A minibinder for a FAS1 domain-containing protein from Dictyobacter

Target sequence, possibly one domain of the protein: MKDINDLLLSRTTHFTFISLHTMLKACGLNVDLENYAGRMTLFAPPDAAFDRLRDKGLDLFDMTKDIDNLRRLLTFHMVPLRLTQADLRALSQQGQAPEDASTVLEVETVSGHALHVTLADHLMVENANVLHTDLIADNGIVHVIDSVLWPPDLTEESFHASAPFHRPHDASI

Starting binder: SSSELMNLLQEETKPVQNGEADEEDLEEFKEEMEKYIDENFPEEEKERYKKFLNILIDTLMEFIRENKKEQ

Co-folded model of the target and the binder:
Amino acid sequence: MKDINDLLLSRTTHFTFISLHTMLKACGLNVDLENYAGRMTLFAPPDAAFDRLRDKGLDLFDMTKDIDNLRRLLTFHMVPLRLTQADLRALSQQGQAPEDASTVLEVETVSGHALHVTLADHLMVENANVLHTDLIADNGIVHVIDSVLWPPDLTEESFHASAPFHRPHDASI
Amino acid sequence: SSSELMNLLQEETKPVQNGEADEEDLEEFKEEMEKYIDENFPEEEKERYKKFLNILIDTLMEFIRENKKEQ
Repeated sequence: MKDINDLLLSRTTHFTFISLHTMLKACGLNVDLENYAGRMTLFAPPDAAFDRLRDKGLDLFDMTKDIDNLRRLLTFHMVPLRLTQADLRALSQQGQAPEDASTVLEVETVSGHALHVTLADHLMVENANVLHTDLIADNGIVHVIDSVLWPPDLTEESFHASAPFHRPHDASI
Repeated sequence: SSSELMNLLQEETKPVQNGEADEEDLEEFKEEMEKYIDENFPEEEKERYKKFLNILIDTLMEFIRENKKEQ
């Protein structure tokens, strides 16, 4: 039976996850995924999502410059609960106000930041659409999302940051 | 530049994703990219780029092997 790492290497759906798996390996998080005793949900951007980041000027090399920031980014995609599509839909409905047709549910991630789950025309996590649900693994569940999720303390500019603090610029800016 | 290197890596990743490349193709690709890194980057950056290349190639090898077992 396949664990999450094996699913990320599989062509069982129309998606590939080479970029995501490579980034998880770069941070050592591929090993950590086994530590949650089958209570893990991964929101997995496919290679096309990372390709769009590269088209915007953020490539995988840039992301590996700061492993601590990369871990913060990747752990924002990891929820230490086993959440099926049905669970996500039920949770998004529990937060709905009577006079408001749309509601945001918060789910705690491994990063310590909450993910916001909404139900509108379709299931969304943060600003990402859920493309495919309920890929079952030995150690959890994978849901495919259409874009990389950004925790509130991190932006694309965090990886594009100017020269390190001690870089010489002599007197002026 | 890192974006030129990333473009080259992308060109080789697509055949692997499509099932059109094998492990021998990846070994040849790795050698080409190691040469590119040696020729185009300062010494202090070479280790980082080669480390990333090794992780990516290892991931692609695992991808090929995993999808052979599914046949």

The binder's first and third helices lie across a site with hydrophobic patches around the target's L60 and F61 and its L9 and I18, bordered by charged residues such as K25 and R54. All structures and binding outcomes here are computed, not measured. Each trial makes swaps in the parent, the best binder so far, and is compared with it.

What do L56I and E62V do to the starting binder?

Prediction: The variant ranks lower and is dropped. I56 rests against the target's T22, which leucine only grazed. V62 still meets the target's L9 but has no charge to pair with K25. Either swap could be responsible.

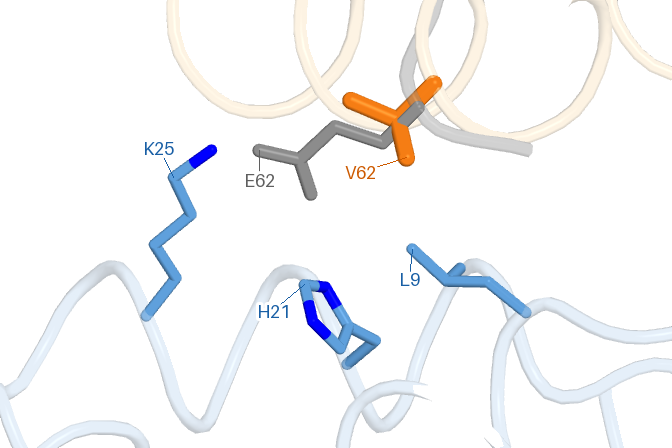
E62V near the target's L9, H21 and K25, with the old side chain gray, the new one orange and target residues blue. Here and below, any dashes link polar atoms that lie close in one sampled model; only those that persist from model to model count as bonds in the text.

How does the binder fare with M6W and Q17I?

Prediction: The pair is neutral, and the parent stays. In the first helix, W6 still covers the target's L60 and F61 while trading D59 for R54. I17 exchanges hydrogen bonds to the target's T16 and D47 for packing on I18. Gains and losses may cancel.

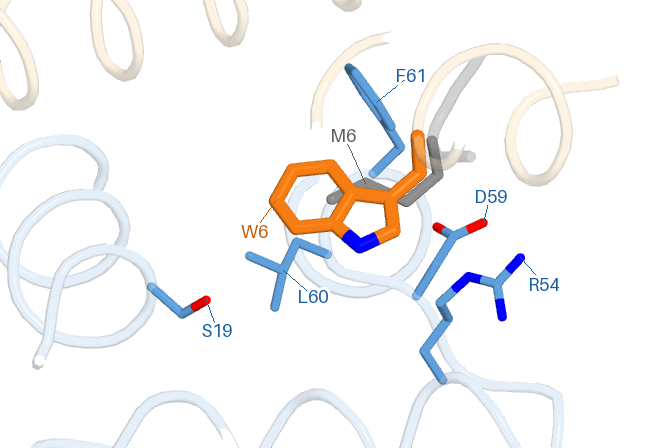
M6W beside the target's R54, D59, L60 and F61.

What follows from F52L and E66M in the third helix?

Prediction: Predicted affinity increases, and both swaps are kept. The smaller L52 holds on to the target's L60, F61 and T64 but leaves T22 and M23. M66 gives up a salt bridge to the target's K2 and packs against D6 and L9. Removing a negative charge beside D6 may help, though neither swap is tested alone.

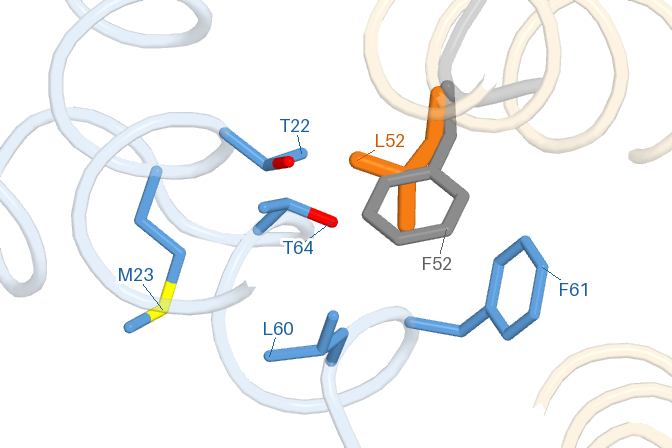
F52L among the target's T22, M23, L60, F61 and T64.

What happens with R48Y and E62K?

Prediction: The rank holds level, so the parent stands. Y48 removes a positive charge near the target's K65 and adds hydrogen bonds to T64 and the K65 backbone. K62 stays against the target's L9 but loses the K25 salt bridge, possibly offsetting any gain.

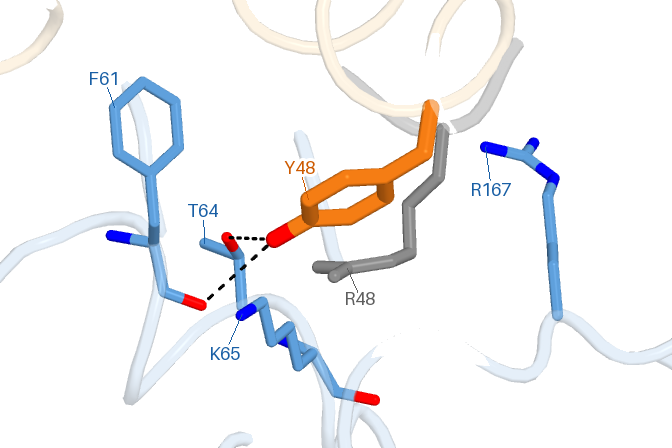
R48Y with the target's F61, T64, K65 and R167.

How does Q17I fare alongside N67Q?

Prediction: The calculation favors this pair, which joins the parent. I17 again trades side-chain hydrogen bonds for hydrophobic contact with the target's I18, and its backbone bonds to R11. Q67 keeps asparagine's hydrogen bond to the target's L9 backbone but loses the one to R11. Since Q17I was neutral with M6W, its effect may depend on context, or N67Q may supply the gain.

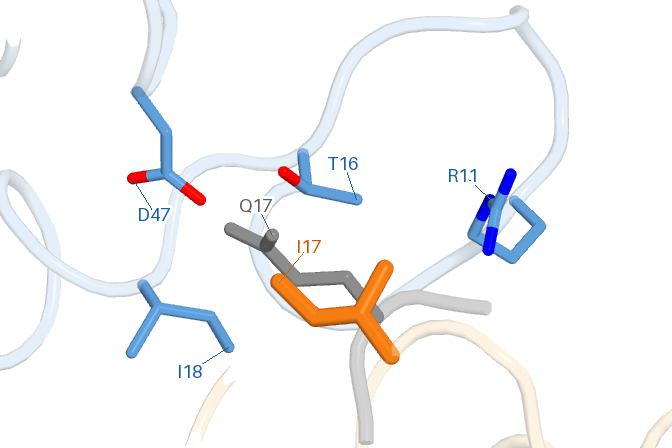
Q17I near the target's R11, T16, I18 and D47.

What comes of D58E and T59K?

Prediction: The pair is strongly disfavored by the calculation and is discarded. D58 only brushed the target's K25, whereas T59 nestled against I18 and H21 and hydrogen-bonded to T22 and K25. The variant cannot be placed reliably, so its contacts are unknown. A long, positive lysine plausibly fits this tight spot beside K25 poorly.

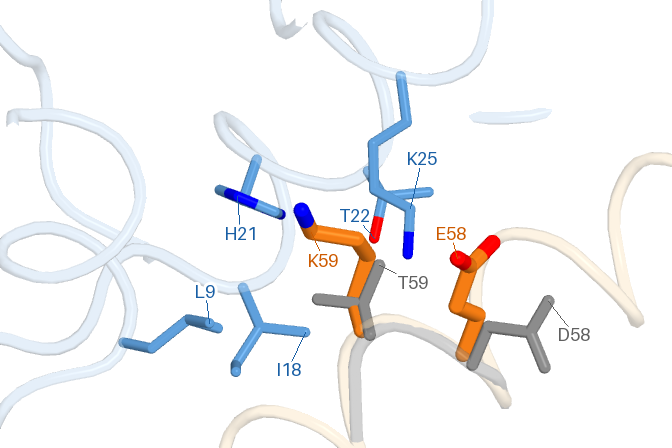
T59K and D58E, laid onto the parent's pose, near the target's I18, H21, T22 and K25.

What is the effect of P15R and R48H?

Prediction: The variant ranks higher and becomes the parent. Position 15 makes no lasting target contact with either residue, though replacing proline may steady the first helix. H48 retains the hydrogen bond to the target's F61 backbone, adds packing on T64 and, being mostly uncharged, should ease repulsion from K65. The credit cannot be divided.

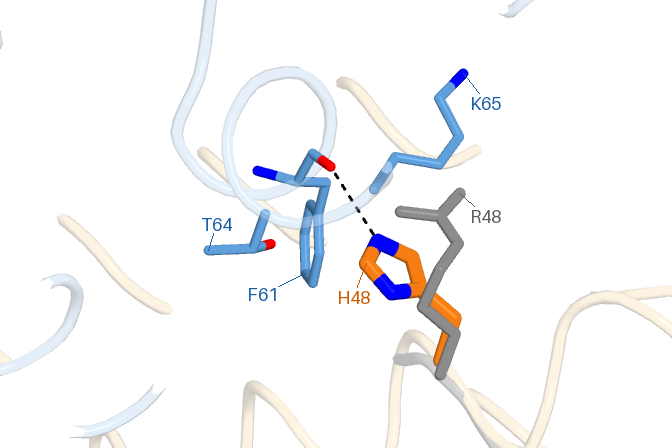
R48H beside the target's F61, T64 and K65.

Do L5F and Y49V change the picture?

Prediction: The rank barely moves, and neither is kept. Both original residues touched the target's F61. V49 still does, while F5 loses steady contact. The binder's S2, F41 and H48 now meet that ring, perhaps compensating.

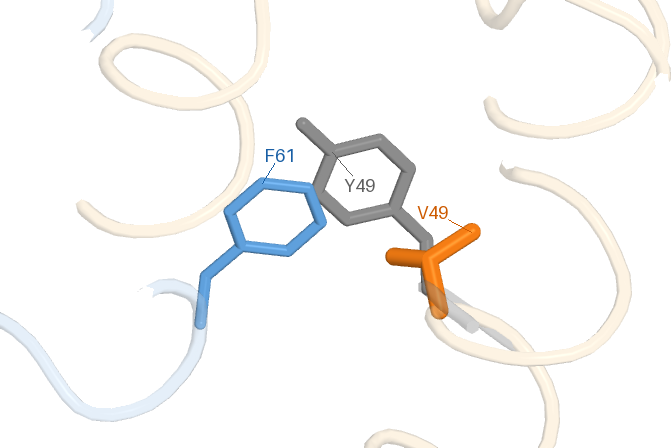
Y49V next to the target's F61.

What about Q10V with L60N?

Prediction: These swaps are neutral and are set aside. V10 leans on the target's R54 but cannot make glutamine's hydrogen bonds to D51 and R54. The polar N60 largely withdraws from the target's I18. The contacts do not explain why these losses cost so little.

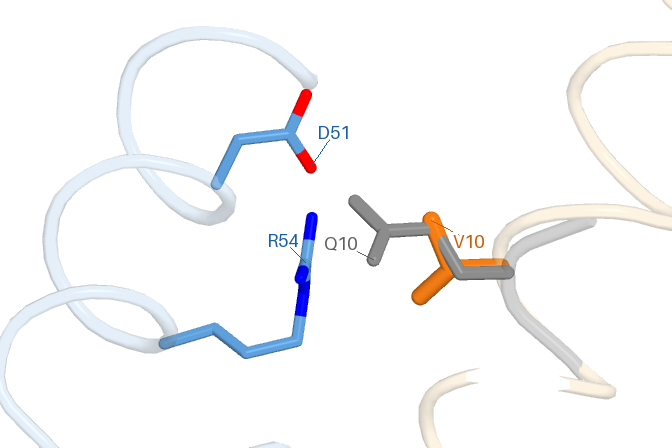
Q10V near the target's D51 and R54.

Where do N7D and L52F leave the design?

Prediction: It ranks about level with the parent, which remains. D7 turns a hydrogen bond with the target's R54 into a salt bridge, and the restored F52 regains T22. This suggests that leucine at 52 is not essential to the earlier gain.

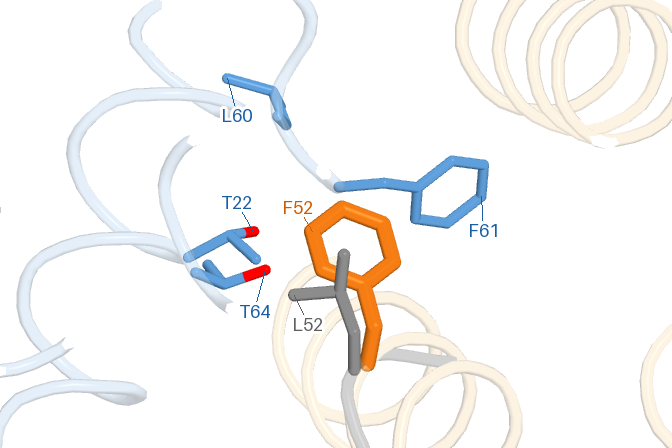
L52F among the target's T22, L60, F61 and T64.

How do Y49L and L52Q compare with the parent?

Prediction: Predicted affinity is essentially unchanged, and neither carries forward. L49 keeps the target's F61 and adds F165. Q52 loses the target's L60 but still lies against F61 and T64, so this position appears to tolerate a polar side chain.

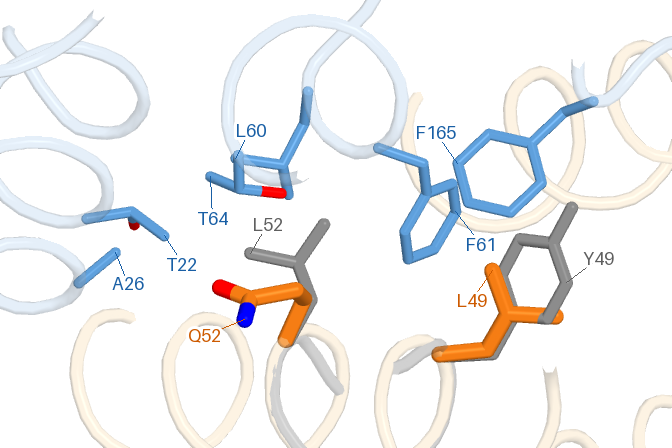
L52Q and Y49L near the target's L60, F61, T64 and F165.

What do L52H and E62W bring?

Prediction: The calculation shows no clear preference, so the parent is retained. Like glutamine, H52 keeps the target's F61 and T64 while leaving L60. W62 packs on the target's L9 without the K25 salt bridge. Having now been lost in two neutral trials, that bridge seems dispensable.

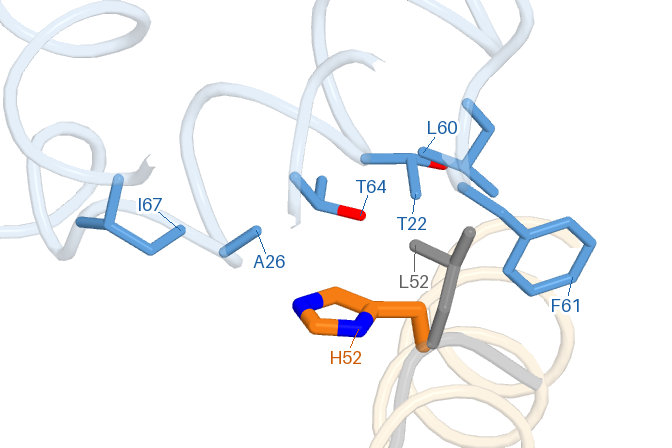
L52H near the target's L60, F61 and T64.

What results from T13V and Y49A?

Prediction: The pair is predicted to be neutral and is not adopted. V13, similar in shape to threonine, stays against the target's I18. The small A49 hardly reaches the target's F61, but the binder's S2 and F41 make contact there, and its E45 pairs with the target's K65. These shifts may cover the loss.

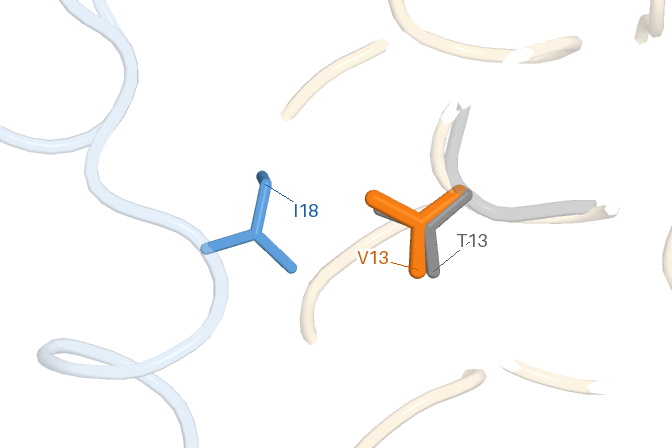
T13V against the target's I18.

How does the design respond to S2Y and L56S?

Prediction: Predicted affinity decreases, and both are dropped. Position 2 goes from skimming the target's F61 to skimming H166, and 56 from the fringe of I18 and T22 to that of T22 and L60. Such faint contacts do not explain the decline. L56 may support the binder's own packing, but this is an inference.

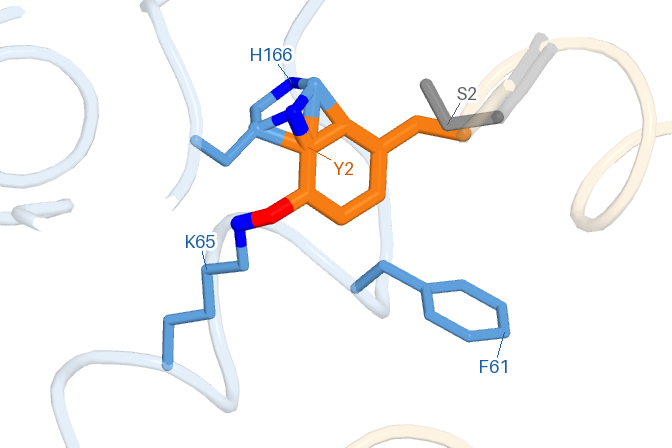
S2Y near the target's F61, K65 and H166.

What happens with H48F and I55Y?

Prediction: The variant ranks much the same, leaving the parent in place. F48 loses the hydrogen bond to the target's F61 backbone but packs against F61, T64, K65 and F165. Y55 keeps the target's K25 and A26 and leaves T22. The extra aromatic surface brings no evident net benefit.

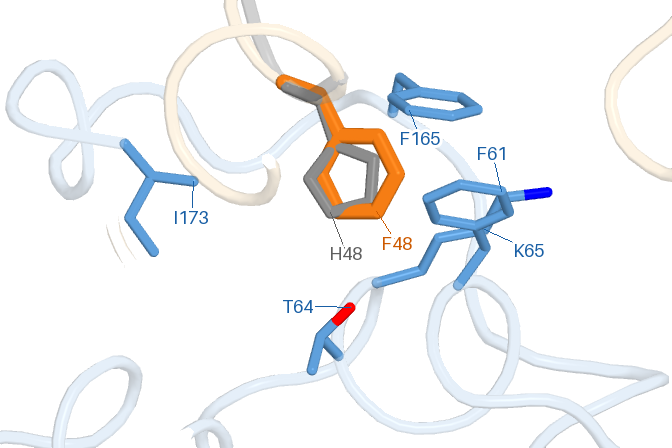
H48F among the target's F61, T64, K65 and F165.

The best design carries P15R, Q17I, R48H, F52L, E66M and N67Q. It ranks far higher than the start, with a confidently predicted interface.

Final binder: SSSELMNLLQEETKRVINGEADEEDLEEFKEEMEKYIDENFPEEEKEHYKKLLNILIDTLMEFIRMQKKEQ

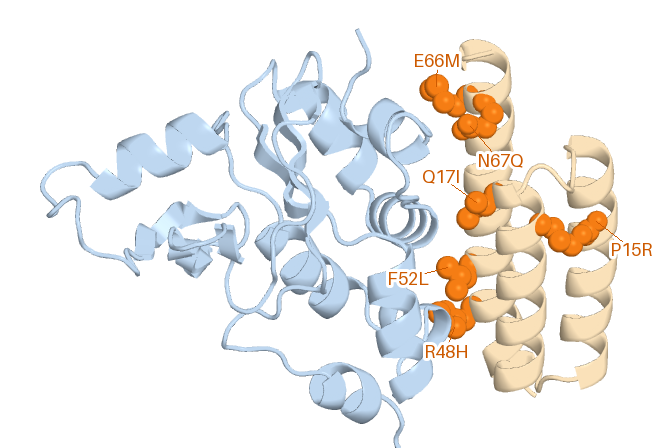
The final complex, with the target pale blue, the binder pale orange and side chains that differ from the start as orange spheres.

What does this target want from a binder?

The predictions favor mostly hydrophobic cover over both patches. Binder positions 5, 6, 9, 49 and 52 surround the target's F61, with considerable freedom at 49 and 52. Binder T13, I17, T59, L60 and F63 gather around the target's I18, while I55 lies against T22, K25 and A26.

At the edges, the favored designs have an uncharged side chain at 48 beside the target's K65, methionine at 66 beside its D6, glutamine at 67 bonding to its backbone, and arginine replacing proline at 15. Each arrived with another swap, so its own contribution is uncertain. The polar contacts of binder Q10 and E62 appear optional.

The predictions argue for keeping a small hydrogen-bonding residue at 59 and leucine at 56, since every pair that alters either ranks lower. Above all, they disfavor T59K with D58E.